# Nanobody design against a clostridial XRE family regulator

The target is an XRE family transcriptional regulator from Clostridia, and the sequence used may represent only one domain of the protein.

Target sequence: MKREKLITLRKKSNLTQVQVADMVAINRSHYGFIENGERNPSFEVAHKISDAFGVTIEEAFPEEIFFGNRCYIKKQESA

The site combined helical residues (K12, S13, Q19, D22 to V24, K48, D51 to F53 and E59) with loop residues (N14, L15, R28 and G54 to T56). The binder was a nanobody, numbered sequentially along its chain rather than by an antibody scheme.

Starting nanobody: QVQLVESGGGLVQAGGSLRLSCVVSGSIGSRVLMGWYRQAPGKQRELVAAINELGLTAYVDSVKGRFTISKDNAKKTVYLQMNSLKPEDTADYFCNLRNLGGLASEVWGQGTQVTVSS

All structures and binding outcomes here come from computation, not experiment. Each trial mutated the best nanobody so far, called the reference, and was compared with it.

## Trial 1: L33->I

L33->I in CDR1 was predicted to impair binding severely. Leucine had rested against the target's S13 and L15, whereas the isoleucine variant could not be placed reliably on the target. Isoleucine branches closer to the backbone, which may have been a poor fit here.

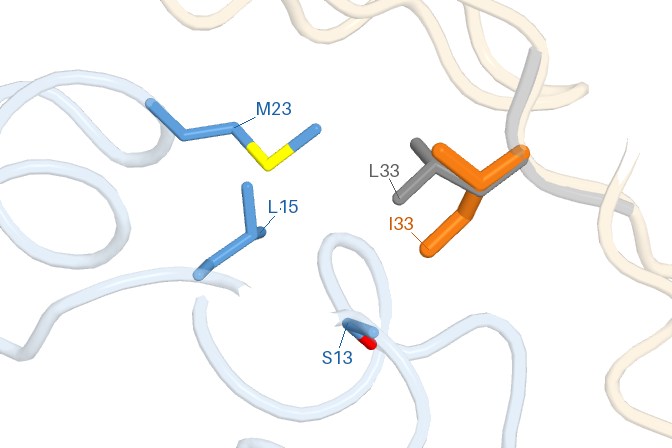
L33->I laid onto the earlier design's pose, with the old side chain in gray, the new one in orange and target residues S13, L15 and M23 in blue. These views use one predicted model apiece and draw its polar contacts as dashes; the discussion ignores those that don't recur across predictions.

## Trial 2: E106->D

With E106->D in CDR3, predicted affinity fell sharply. The glutamate had no consistent contact with the target, yet shortening it left the complex without a dependable model. The contacts did not explain this.

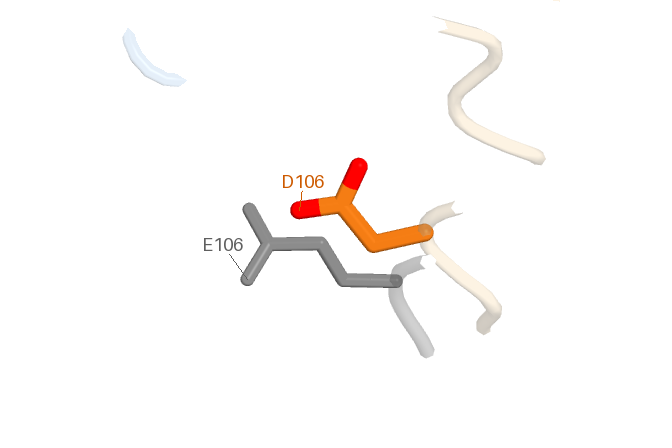
E106->D, with no target residue near enough to be drawn.

## Trial 3: L56->M

L56->M in CDR2 was predicted to boost binding and became the reference. Methionine kept leucine's contacts with the target's M23, D51 and A52 and also reached V24. Elsewhere, the binder's L100 gained contact with target F53. A longer, flexible nonpolar chain probably fitted this largely hydrophobic patch more fully.

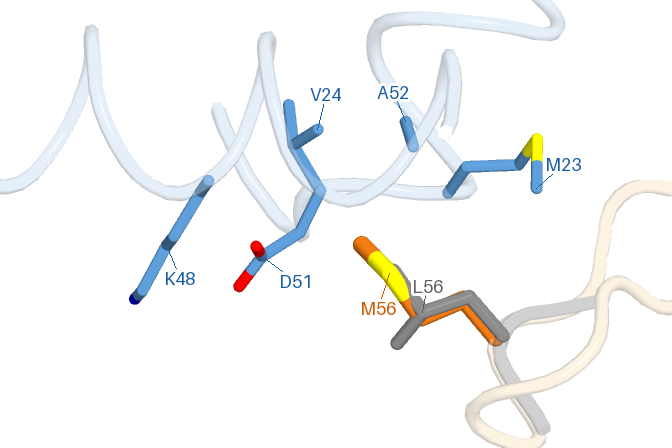
L56->M beside target residues M23, V24, K48, D51 and A52.

## Trial 4: L33->P

L33->P came out far behind in the prediction. Leucine's fit against target S13 and L15 gave way to an uncertain binding arrangement. Proline has less reach, constrains the backbone and lacks an amide hydrogen, any of which could have disturbed this part of CDR1.

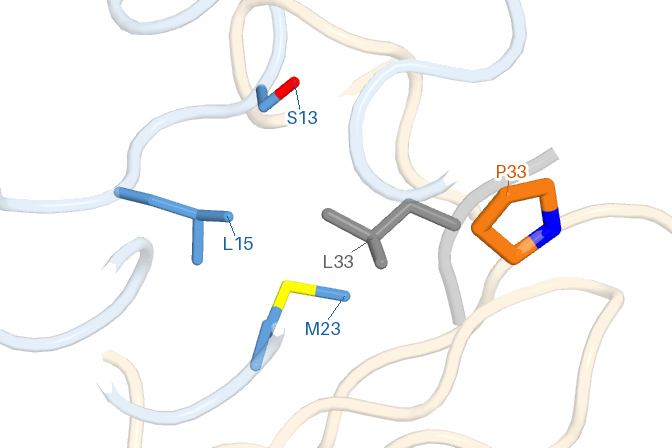
L33->P laid onto the earlier design's pose, near target residues S13, L15 and M23.

## Trial 5: L33->F

Predicted affinity was essentially unchanged by L33->F, which was not kept. Phenylalanine retained target S13 and L15 and added M23, A52 and F53, while the binder's L100 lost its contact with F53. The position evidently had room for a ring, but more contacts brought no clear advantage. Unlike isoleucine and proline, both leucine and phenylalanine carry their bulk away from the backbone, which may be why they fitted.

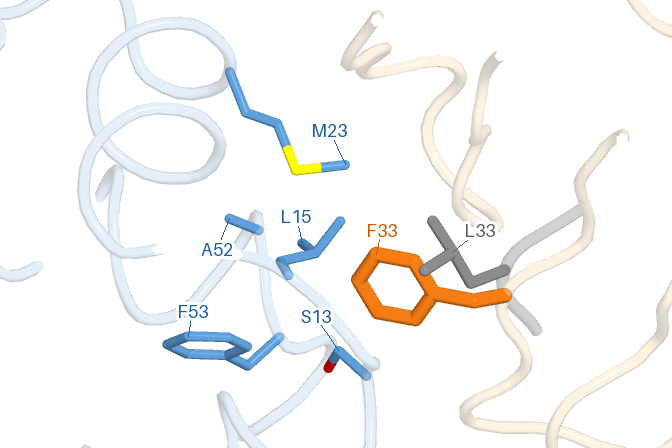
L33->F among target residues S13, L15, M23, A52 and F53.

## Trial 6: L54->Y

L54->Y in CDR2 was predicted to diminish binding greatly. Tyrosine lay against the target's D51, just as leucine had. The larger, rigid ring found no new partner, but the contacts gave no clear reason for so large a loss.

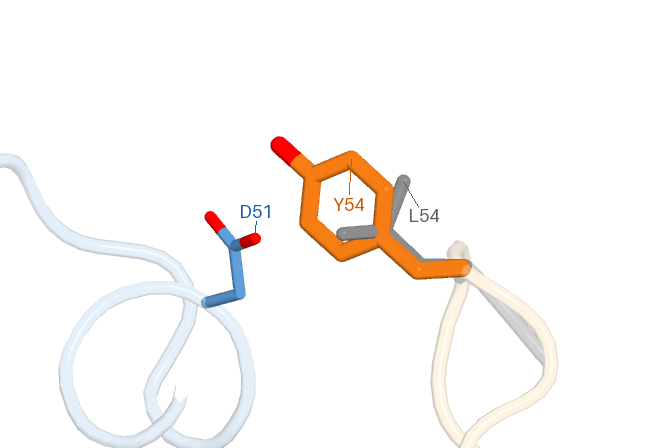
L54->Y next to target residue D51.

## Trial 7: A50->G

Predicted affinity was much lower with A50->G in CDR2. Alanine had only grazed the target's L15, but the glycine variant yielded no trustworthy placement. Removing the methyl group may have left a gap or loosened the backbone supporting the loop.

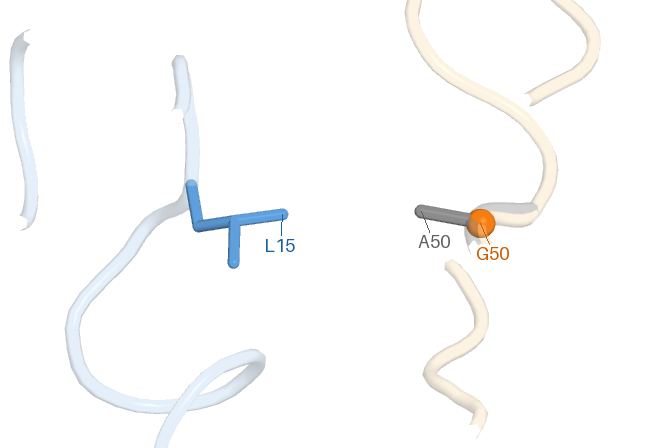
A50->G laid onto the earlier design's pose, near target residue L15.

## Trial 8: G101->F

G101->F in CDR3 came out ahead in the prediction and joined M56 in the reference. Glycine had brushed the target's K12, and phenylalanine made only glancing contact with K12 and E59. The binder's A104 lost its close contact with K12. These changes did not account for the gain, although replacing a flexible glycine might have steadied the loop.

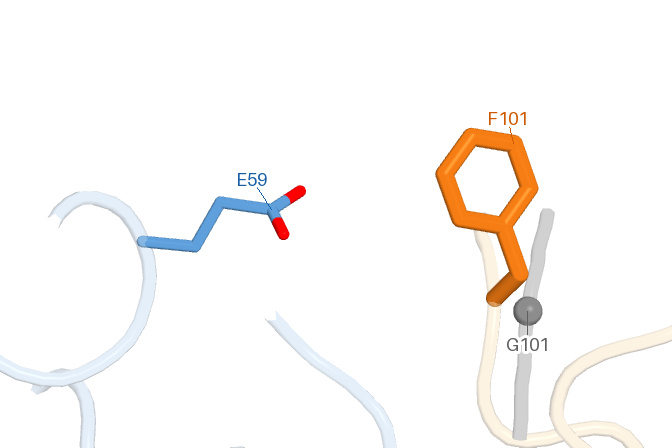
G101->F near target residue E59.

## Trial 9: N52->S

N52->S in CDR2 caused a steep fall in predicted affinity. Asparagine had leaned on target M23 and hydrogen bonded to the backbone of D51 and A52. The shorter serine touched and hydrogen bonded to D51 alone.

The surrounding interface shifted too. The binder's R31 exchanged its hydrogen bond to the target's G54 backbone for contact with V55, and L33 left S13 and L15. The backbone of binder L54 gained a hydrogen bond to D51, but binder E53 came close to that same acidic residue, setting like charges together. Asparagine's amide probably held CDR2 in register.

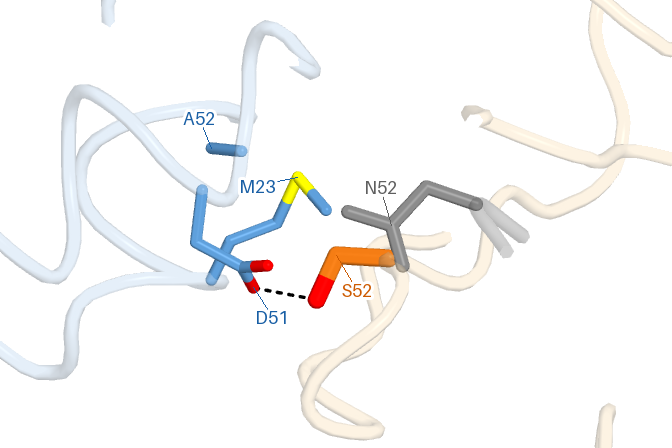
N52->S with target residues M23, D51 and A52.

## Trial 10: L54->H

L54->H was predicted to impair binding. Histidine preserved the contact with target D51, and the binder's A104 regained contact with K12, so no lost contact explained the result. Taken with tyrosine, it suggested that an aliphatic side chain suited this position better than a polar ring.

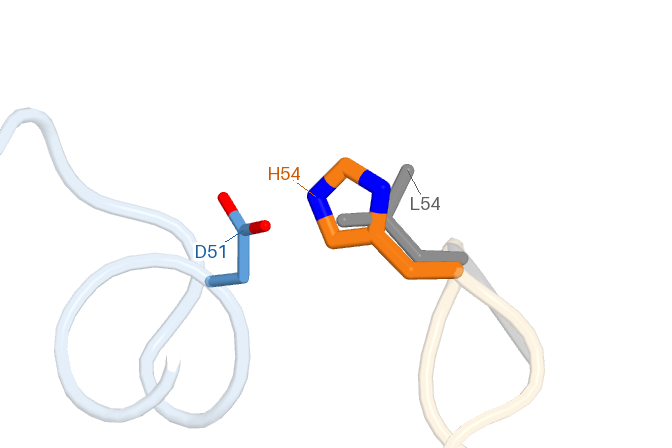
L54->H next to target residue D51.

## Trial 11: M56->D

Predicted affinity dropped heavily with M56->D. Methionine had spanned the target's M23, V24, D51 and A52, while the aspartate variant had no reliably modelled binding position. A short, charged side chain would cover the nonpolar patch poorly and could be repelled by D51.

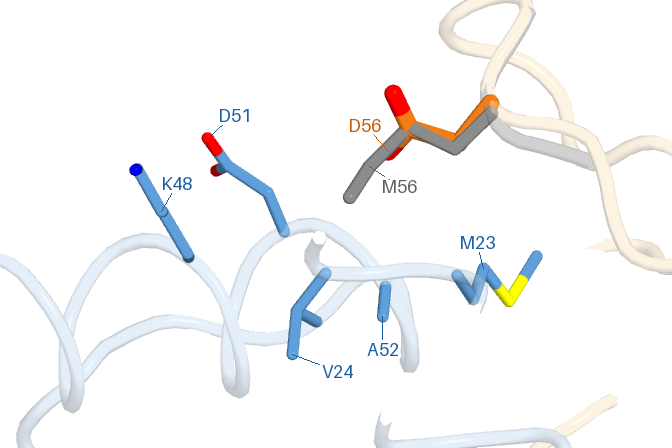
M56->D laid onto the earlier design's pose, near target residues M23, V24, K48, D51 and A52.

## Trial 12: R98->A

R98->A in CDR3 finished far behind the reference in the prediction. Arginine had lain against target S13, and alanine made no lasting contact. The binder's L33 also lost L15, and the backbone of G102 lost its hydrogen bond to K12. The long side chain may therefore have supported neighboring contacts as well as its own.

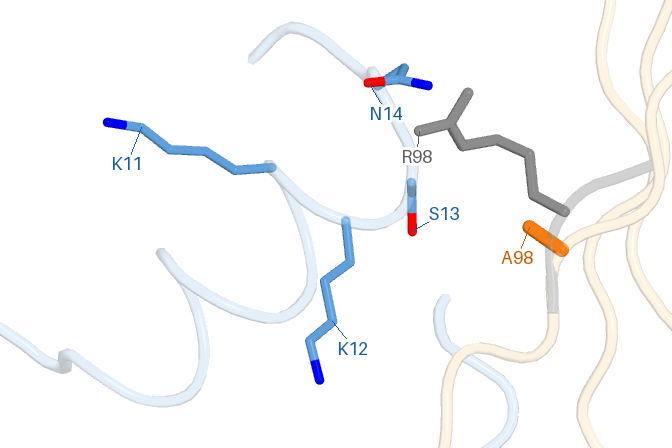
R98->A near target residues K11, K12, S13 and N14.

## Trial 13: L100->S

Predicted affinity was lower after L100->S in CDR3. Leucine's contact with target S13 was replaced by a hydrogen bond from serine to the backbone of F53, and the binder's L33 lost L15. The new polar interaction apparently did not make up for the lost packing.

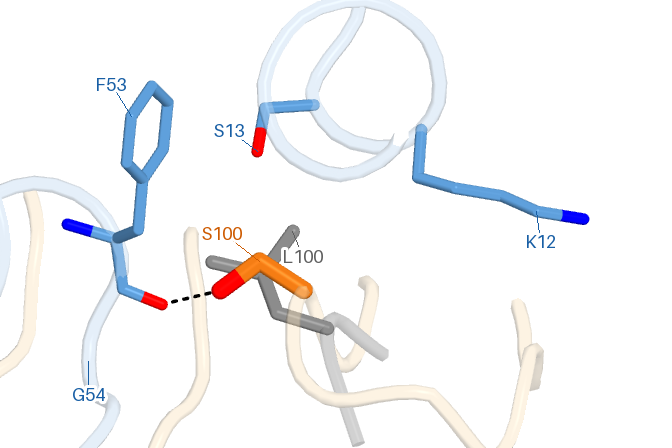
L100->S with target residues K12, S13, F53 and G54.

## Trial 14: A104->Q

A104->Q in CDR3 made little difference to predicted binding and was not carried forward. Alanine had only skimmed target K12, and glutamine found no stable partner. This position probably lay at the margin of the interface, where a larger polar group could face solvent.

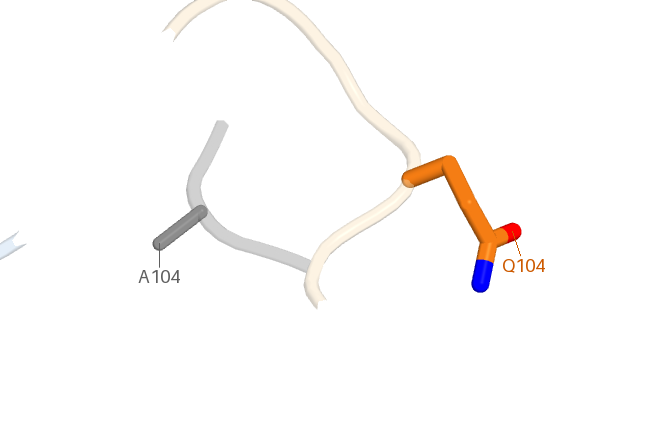
A104->Q with the old binder laid onto the new pose and no target residue near enough to be drawn.

## Trial 15: L100->G

L100->G came out about level in the prediction, so the reference stayed. Glycine gave up the contact with target S13, while binder L33 lost L15 and G102 lost its backbone hydrogen bond to K12. However, the binder's F101 now met A52 and F53 and formed a backbone-to-backbone hydrogen bond with S13. Glycine's flexibility may have allowed this compensating rearrangement, which was not seen with serine.

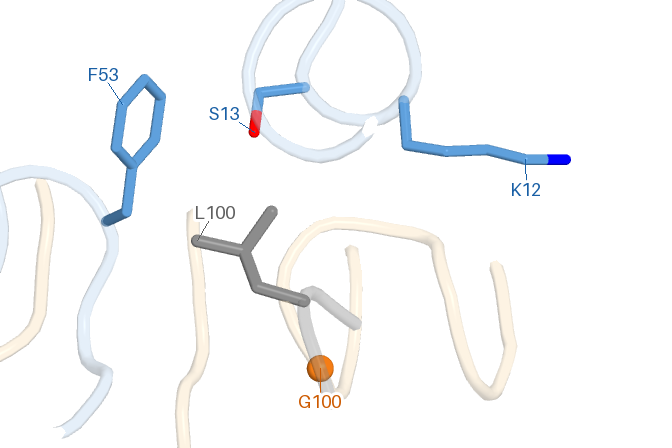
L100->G with target residues K12, S13 and F53.

## Trial 16: A50->L

A50->L was predicted to diminish binding by a wide margin. Where alanine had lightly touched target L15, leucine pressed against Q19 and M23. The binder's M56 gained K48, and R98 hydrogen bonded to the backbone of S13 and N14. However, L33 lost S13 and L15, and framework Y37 lost its hydrogen bond to N14. The extra bulk probably shifted the binder, and together with the glycine result this pointed to a space sized for alanine.

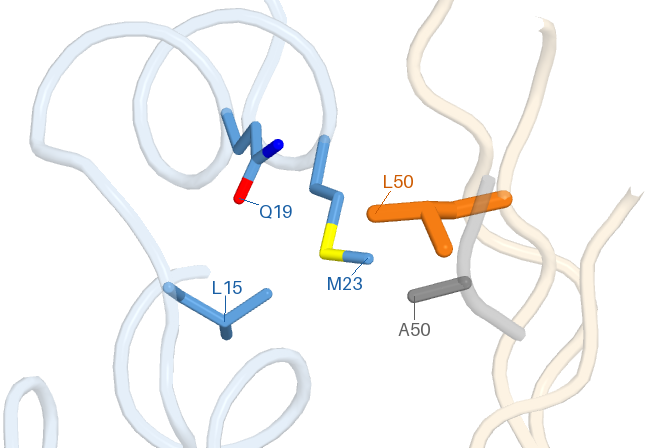
A50->L with target residues L15, Q19 and M23.

## The resulting design

The best design carried L56->M + G101->F. Its predicted affinity was much higher than that of the starting nanobody, and its interface was modelled with moderate confidence.

Final nanobody: QVQLVESGGGLVQAGGSLRLSCVVSGSIGSRVLMGWYRQAPGKQRELVAAINELGMTAYVDSVKGRFTISKDNAKKTVYLQMNSLKPEDTADYFCNLRNLFGLASEVWGQGTQVTVSS

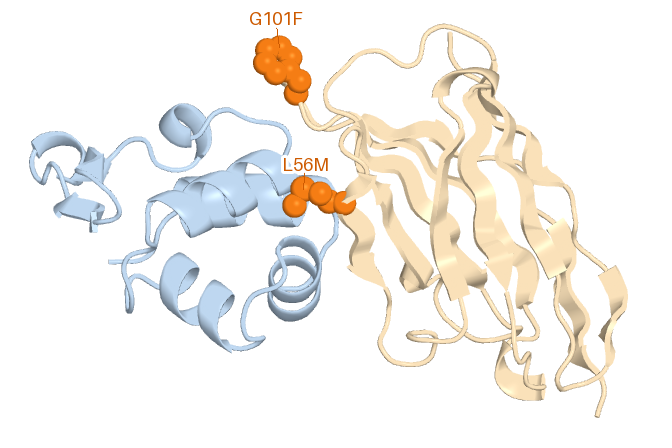
The whole final complex, with the target in pale blue, the binder in pale orange and the side chains that differ from the start as orange spheres.

## What the target wants from a binder

In CDR2, the predictions favored a flexible nonpolar side chain at position 56, with methionine covering target M23, V24, D51 and A52. They also favored asparagine at 52 for its hydrogen bonds to the target backbone, alanine at 50, and leucine over polar rings at 54.

Against target S13 and L15, binder position 33 accepted leucine or phenylalanine. In CDR3, the predictions favored arginine at 98, phenylalanine at 101 and, for reasons the contacts did not show, glutamate at 106. Position 100 tolerated leucine or glycine, and 104 alanine or glutamine.

Other modelled contacts were never tested by mutation. Binder R31 formed a salt bridge with E59 and a hydrogen bond to the G54 backbone, Y37 hydrogen bonded to N14, A58 rested on Q19, and the G102 backbone bonded to K12. Framework D61 and K64 formed salt bridges with target R28 and D22, respectively, although each also sat near a like charge.

The predictions argued against isoleucine or proline at 33, shrinking or enlarging A50, serine at 52 or 100, aspartate at 56 or 106, and trimming R98. Overall, they favored nonpolar coverage that left the existing hydrogen bonds in place, since added contacts alone did not ensure better predicted binding.